# A helical minibinder against a PTS transporter EIIB subunit

The only tyrosine in the sequence studied here lies on a helical surface, beside a cluster of leucines bordered by charged side chains. This surface is the binding site on the target, PTS transporter subunit EIIB from *Pseudostreptobacillus hongkongensis*. All structures and effects below are computational: predictions, not assays, decide each outcome.

Target sequence: MAMFMSDEARALLIYEGIGKKENVDSLENCSTRIRVGVNNLDIINRNLLLEAGAKDIVIVGEDGVQIVMGNKTVPVMEELKKIMK

Starting binder, 93 residues: SEEEERERRRARRVFLKLLRSVKRFVRENAGDVSRRLLREVRRRLRALEAMEENAAYMELIHAIVILYNLRHAVRMALERRARDGGGGEHDDQ

This is the structural model for those sequences.
């Protein structure tokens, strides 16, 4: 059972790594990426996002972060939305 | 603040769940990894178990990362052993 490496734990690390709700202007996803609009790119913790299971992190402009999560994207995003509420 | 304490408690709940899960995973696979890796993983798990109940939020975040890394190290060791042995040896052959 892989539930101890749960989507909740990954989402918590992503939440911290993107600077919590205070740094997040927008949050959406496709099937393979979580797409975050942020206020301040300087506080993004790339290493923490990689530890959360990101395959890659793509910076878009001055305020966009795409977190490549592959097949974990949707379930992790569901948990991240709960934390963001 | 109230929100900060809520976040700390969430992180602690996640940490404790993950700690229990990784301890079980290591115990179940102890016979399939090197003695050196097992010793190192157990040493780090004992340190995490010793964390204070009032540990700070960022201490808990770092502890969660350590737990992921420990599990990953054990899993990679198991996968390498399976690949190396899988070239010609399986019980069901």
């Amino acid at each position: 059972m892989a539930m101890f490496m749960s989507d909740e734990a990954r989402a918590l690390l992503i939440y911290e790594g993107i600077g919590k709700k205070e740094n997040v202007d927008s949050l959406e996803n496709c099937s393979t990426r979580i797409r975050v609009g942020v206020n301040n790119l300087d506080i993004i913790n790339r290493n923490l996002l990689l530890e959360a299971g990101a395959k890659d992190i793509v910076i878009v402009g001055e305020d966009g972060v795409q977190i490549v999560m592959g097949n974990k994207t949707v379930p992790v995003m569901e948990e991240l939305k709960k934390i963001m509420k | 603040s109230e929100e900060e304490e809520r976040e700390r408690r969430r992180a602690r709940r996640v940490f404790l769940k993950l700690l229990r899960s990784v301890k079980r995973f290591v115990r179940e696979n102890a016979g399939d990894v090197s003695r050196r890796l097992l010793r190192e993983v157990r040493r780090r798990l004992r340190a995490l178990e010793a964390m204070e109940e009032n540990a700070a939020y960022m201490e808990l975040i770092h502890a969660i990362v350590i737990l992921y890394n420990l599990r990953h190290a054990v899993r990679m060791a198991l996968e390498r052993r399976a690949r190396d042995g899988g070239g010609g040896e399986h019980d069901d052959q």

The binder engages the target through its first and third helices. From helix 1, Glu7 hydrogen-bonds to the target's Tyr15 and forms a salt bridge with its Lys20. From helix 3, Ile61, Ile64, Val65 and Tyr68 gather around the target's Leu13. Each trial alters the current lead, the best design so far, and is compared with it.

## Helix 1 and the target's N-terminal region

The first trial is L18F, where the binder's Leu18 rests against the target's Phe4. The binder with L18F is predicted to be weaker than the current lead. The new ring meets the target's Met5 instead, and the binder's Val22 also loses Phe4, suggesting that the extra bulk rearranges this edge unfavorably.

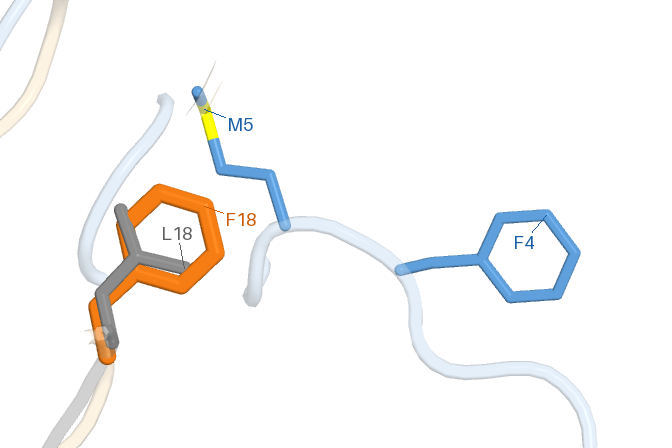
L18F near the target's Phe4 and Met5, with the old side chain gray, the new one orange and target residues blue. In every panel, a dashed line is a polar contact in that particular model; the description keeps to bonds found in a majority of the models.

V14I alters a helix 1 valine that lies against the target's Glu8, Ala9 and Leu12. The variant behaves as an improved binder in the model and becomes the current lead. Isoleucine keeps the same partners, and its extra methyl group probably fills the space between them better. Elsewhere, the binder's Tyr68 gains a hydrogen bond to the backbone of the target's Ser6, while Leu18 and Val22 leave the target's Phe4.

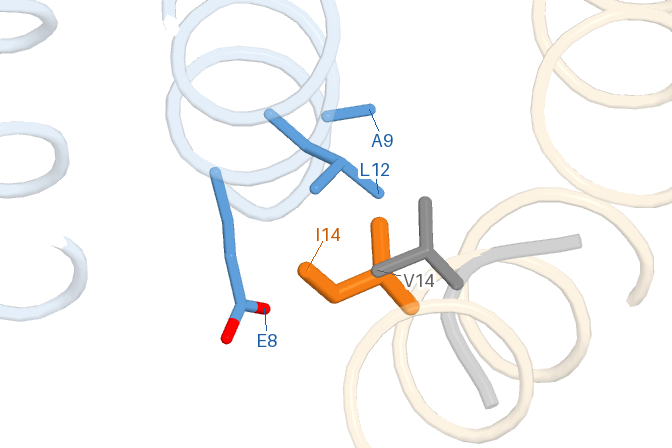
V14I beside the target's Glu8, Ala9 and Leu12.

S21E replaces a binder serine that now only grazes the target's Met5. This variant gains predicted affinity and is carried forward. Glu21 merely brushes the target's Ala2 and Ser6, so the contacts do not explain the gain, although glutamate's greater helix propensity may contribute.

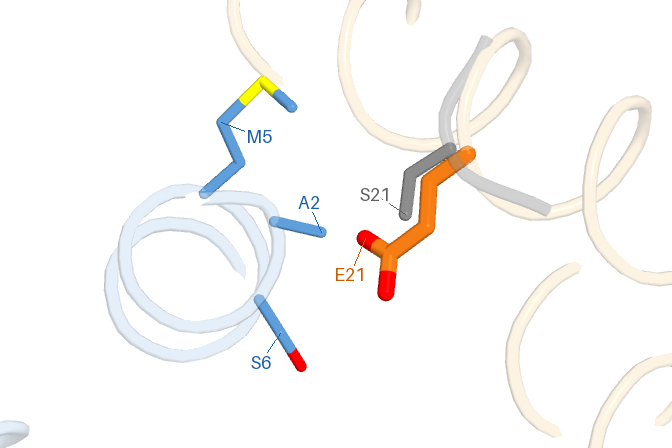
S21E with the target's Ala2, Met5 and Ser6.

In L18W/V65R/R75N, the binder's Leu18 starts in faint contact with the target's Ala9, Val65 lies against its Leu13 and Glu51, and Arg75 has no stable partner. The prediction places the variant below the current lead. Trp18 reaches the target's Phe4 and Met5, Asn75 skims Phe4, and Arg65 trades the Leu13 contact for a salt bridge with Glu51. The binder's Ile61 also loses the target's Leu48. Disturbed hydrophobic packing may be responsible, but the substitutions cannot be separated here.

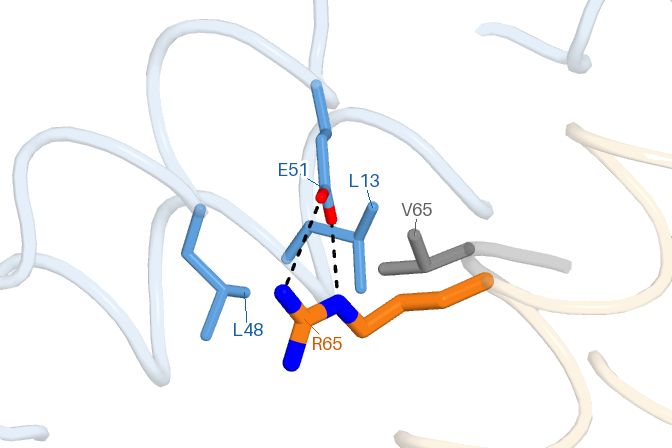
V65R among the target's Leu13, Leu48 and Glu51.

The next trial makes L18W alone, replacing the leucine at the fringe of the target's Ala9. Against the current lead, it is predicted to leave a poorer binder. Tryptophan again covers the target's Phe4 and Met5, while the binder's Tyr68 loses its hold on the target's Ser6, Ala9 and Leu13. As with phenylalanine, a large ring here seems to change how the binder sits.

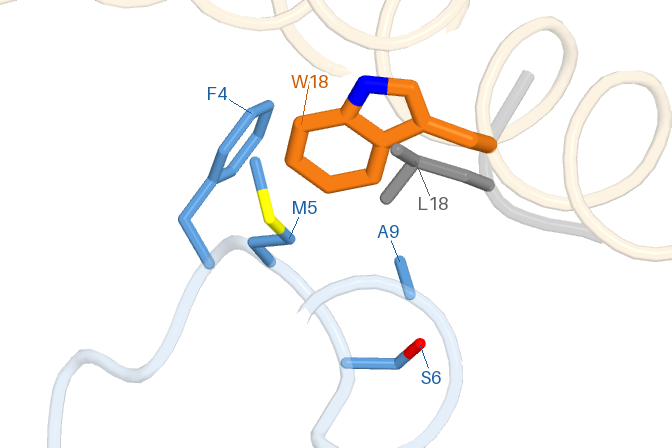
L18W with the target's Phe4, Met5, Ser6 and Ala9.

K17R/L18W/R75N changes the same leucine, the unpartnered Arg75, and Lys17, which forms a salt bridge with the target's Glu8. The resulting binder is computed to be weaker than the current lead. Arg17 preserves the bridge and Asn75 meets the target's Phe4, but Tyr68 suffers the same losses as before. The tryptophan could account for the whole decline.

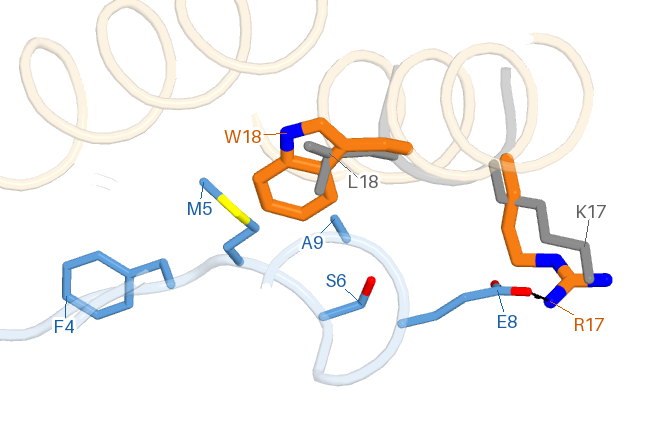
L18W and K17R near the target's Phe4, Met5, Ser6, Glu8 and Ala9.

L18W/Q93D pairs the replacement of Leu18, still just within reach of the target's Ala9, with a change at the binder's C-terminal Gln93, which has no lasting target contact. The variant behaves as a severely compromised binder in the model. Trp18 and Tyr68 repeat their earlier pattern and Asp93 finds no partner, so the contacts leave the larger drop unexplained.

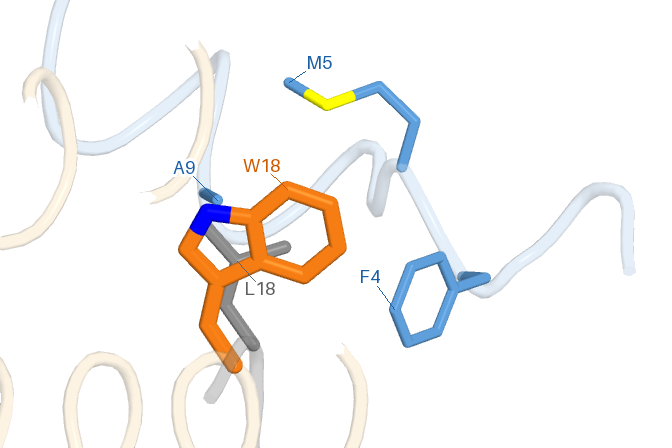
L18W beside the target's Phe4, Met5 and Ala9.

## Helix 3, its neighbors and the binder's tail

Y68K removes the binder tyrosine that hydrogen-bonds to the backbone of the target's Ser6 and lies across its Ala9, Arg10 and Leu13. The variant roughly keeps its predicted affinity, and the current lead stands. Lys68 turns to the target's Met5 and forms a salt bridge with its Glu51. These contacts plausibly compensate, implying that an aromatic ring is not essential here.

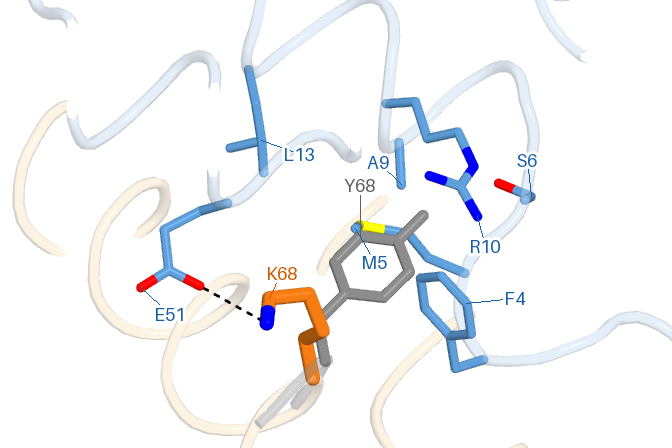
Y68K with the target's Phe4, Met5, Ser6, Ala9, Arg10, Leu13 and Glu51.

Q93D is then made alone, at the binder's unengaged terminal glutamine. The prediction places it about level with the current lead, and it is not retained. Aspartate likewise makes no stable contact, which fits a neutral result and suggests that it does not by itself cause the steep fall of L18W/Q93D.

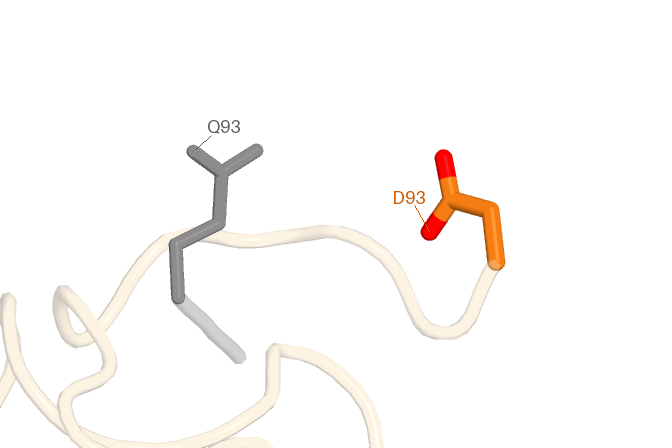
Q93D, with the old binder laid onto the new pose and no target residue close enough to be drawn.

M58T shortens a helix 3 methionine that rests on the target's Glu16. The substitution is predicted to leave a poorer binder than the current lead. Thr58 has no steady partner, and the binder's Tyr68 loses the target's Leu13. Threonine is probably too short to cover the aliphatic part of Glu16, and it is less suited to a helix.

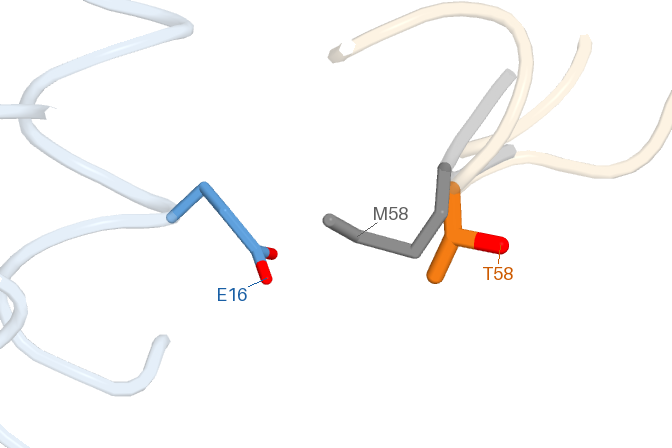
M58T opposite the target's Glu16.

K17V/L18F/I61F alters the binder's Lys17, paired with the target's Glu8; Leu18, grazing its Ala9; and Ile61, seated among its Leu12, Leu13, Glu16 and Leu48. This binder is predicted to be far weaker than the current lead. Val17 loses the salt bridge and Phe18 meets the target's Met5. Phe61 keeps the isoleucine's partners, but the binder's Met58 loses Glu16, and its Ile64 and Val65 lose Leu13. The ring may prop the helices apart, though all three substitutions are suspect.

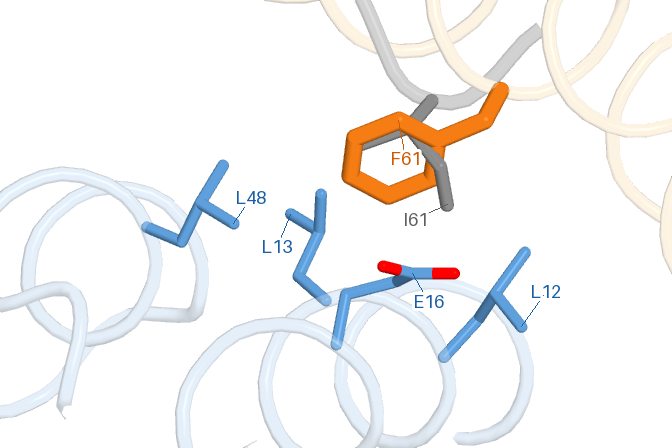
I61F among the target's Leu12, Leu13, Glu16 and Leu48.

## The surfaces facing the target's Ser6 and Leu12

I14V/R20K/Y68L changes the binder's Ile14, against the target's Glu8, Ala9 and Leu12; Arg20, without a stable partner; and Tyr68, spanning the target's Ser6, Ala9, Arg10 and Leu13. The variant behaves as an improved binder in the model, and all three substitutions are carried forward. Val14 keeps the same partners, the binder's Lys20 remains unengaged, and Leu68 makes only light contacts. The binder's Arg71 now hydrogen-bonds to the target's Ser6, and Glu21 settles against its Met5. A smaller residue at 68 may permit this seating, but no substitution can be credited alone.

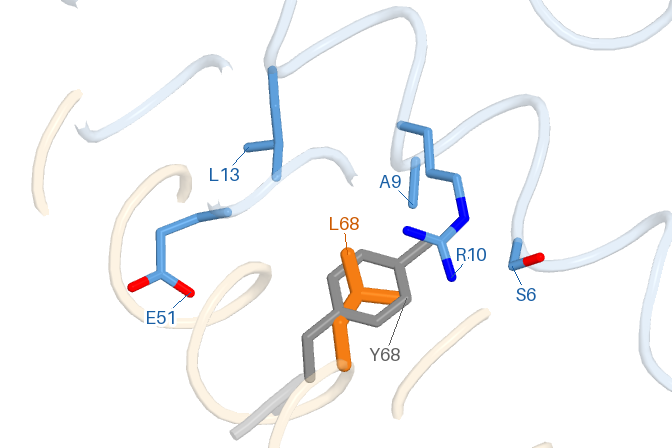
Y68L with the target's Ser6, Ala9, Arg10, Leu13 and Glu51.

L68V shortens that leucine, which lightly touches the target's Ser6, Arg10, Leu13 and Glu51. The variant loses a great deal of predicted affinity. Val68 lies against the target's Met5, and the hydrogen bond from the binder's Arg71 to Ser6 disappears. Short and β-branched, valine probably fills this space poorly, so even light contacts may matter.

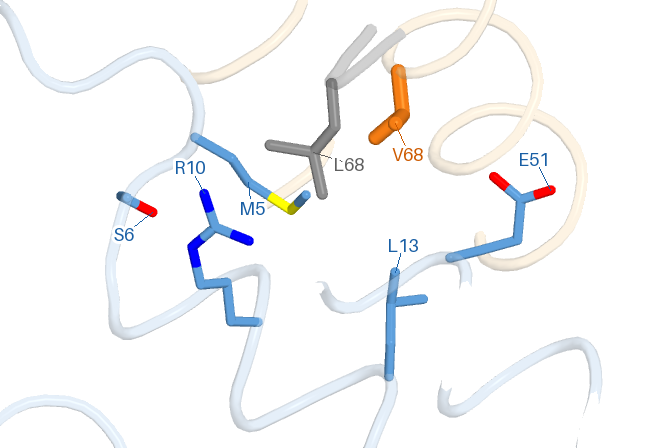
L68V near the target's Met5, Ser6, Arg10, Leu13 and Glu51.

E7D/V14M/L68Q replaces the same leucine, along with the binder's Glu7, bonded to the target's Tyr15 and Lys20, and Val14, against its Glu8, Ala9 and Leu12. The prediction places it far below the current lead. Asp7 retains the salt bridge but loses the Tyr15 hydrogen bond, perhaps for lack of reach. Met14 keeps the valine's partners, while Gln68 meets the target's Met5 and bonds to the backbone of its Glu51. The binder's Arg71 and Glu21 lose Ser6 and Met5, respectively. The cost cannot be assigned to one substitution.

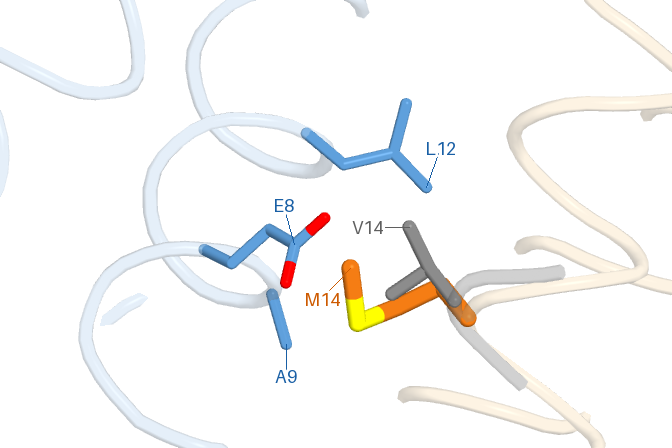
V14M beside the target's Glu8, Ala9 and Leu12.

V14I/R71K revisits that valine and changes the binder's Arg71, which bonds to the target's Ser6 but lies near its like-charged Arg10. The pair is predicted to make a better binder and becomes the current lead. Ile14 keeps the valine's partners, Lys71 preserves the hydrogen bond without the close charge apposition, and Leu68 now rests on the target's Arg10. Isoleucine helped when introduced alone earlier, and reduced repulsion may add to that here.

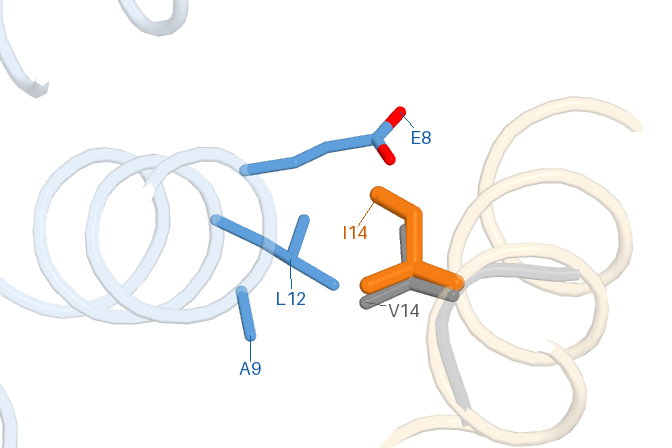
V14I with the target's Glu8, Ala9 and Leu12.

I14A/I61M/K71H alters the binder's Ile14, on the target's Glu8, Ala9 and Leu12; Ile61, on its Leu12, Leu13 and Leu48; and Lys71, bonded to its Ser6. This binder is predicted to be far weaker than the current lead. Ala14 scarcely reaches Leu12, Met61 loses Leu48, and His71 exchanges the hydrogen bond for contact with the target's Met5. Each substitution gives something up, and the losses probably accumulate.

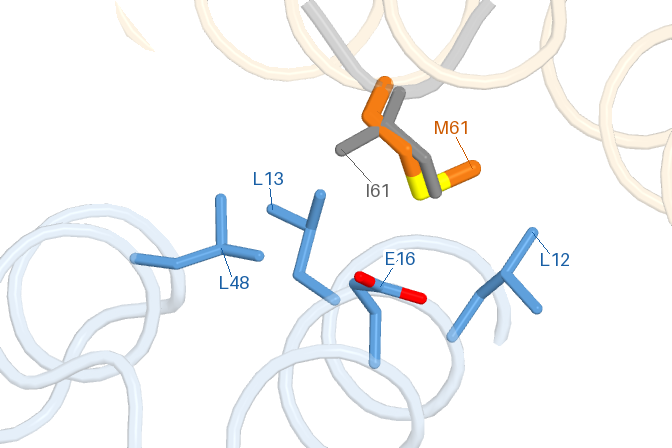
I61M among the target's Leu12, Leu13, Glu16 and Leu48.

## The resulting interface

The best design is the lead obtained with V14I/R71K, which differs from the start by V14I/R20K/S21E/Y68L/R71K. It is predicted to bind far better than the starting design, with a confidently modelled interface.

Final sequence: SEEEERERRRARRIFLKLLKEVKRFVRENAGDVSRRLLREVRRRLRALEAMEENAAYMELIHAIVILLNLKHAVRMALERRARDGGGGEHDDQ

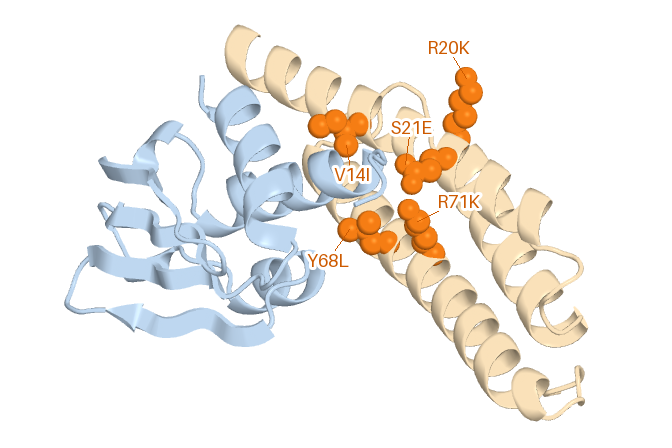
The whole final complex, with the target pale blue, the binder pale orange and side chains that differ from the start as orange spheres.

The predictions favor aliphatic side chains over the target's Ala9, Leu12, Leu13 and Leu48, supplied by the binder's Ile14, Ile61, Ile64 and Val65. Of these, only position 14 is tested alone, and there isoleucine outperforms valine. Binder position 58 favors the reach of methionine toward the target's Glu16. At position 68, leucine is much preferred to valine, while tyrosine and lysine perform alike in an earlier background.

Around this center, the favored design places Glu7 against the target's Tyr15 and Lys20, Tyr57 against its Glu16, Arg13 and Lys17 against its Glu8, and Lys71 against its Ser6. Glutamate is preferred to serine at binder position 21. The predictions argue most clearly against large aromatics at binder position 18 and short β-branched residues at 58 and 68. With less certainty, since the evidence comes from combined substitutions, they also discourage shortening Glu7, Ile14 or Lys17 and replacing Ile61 or Val65.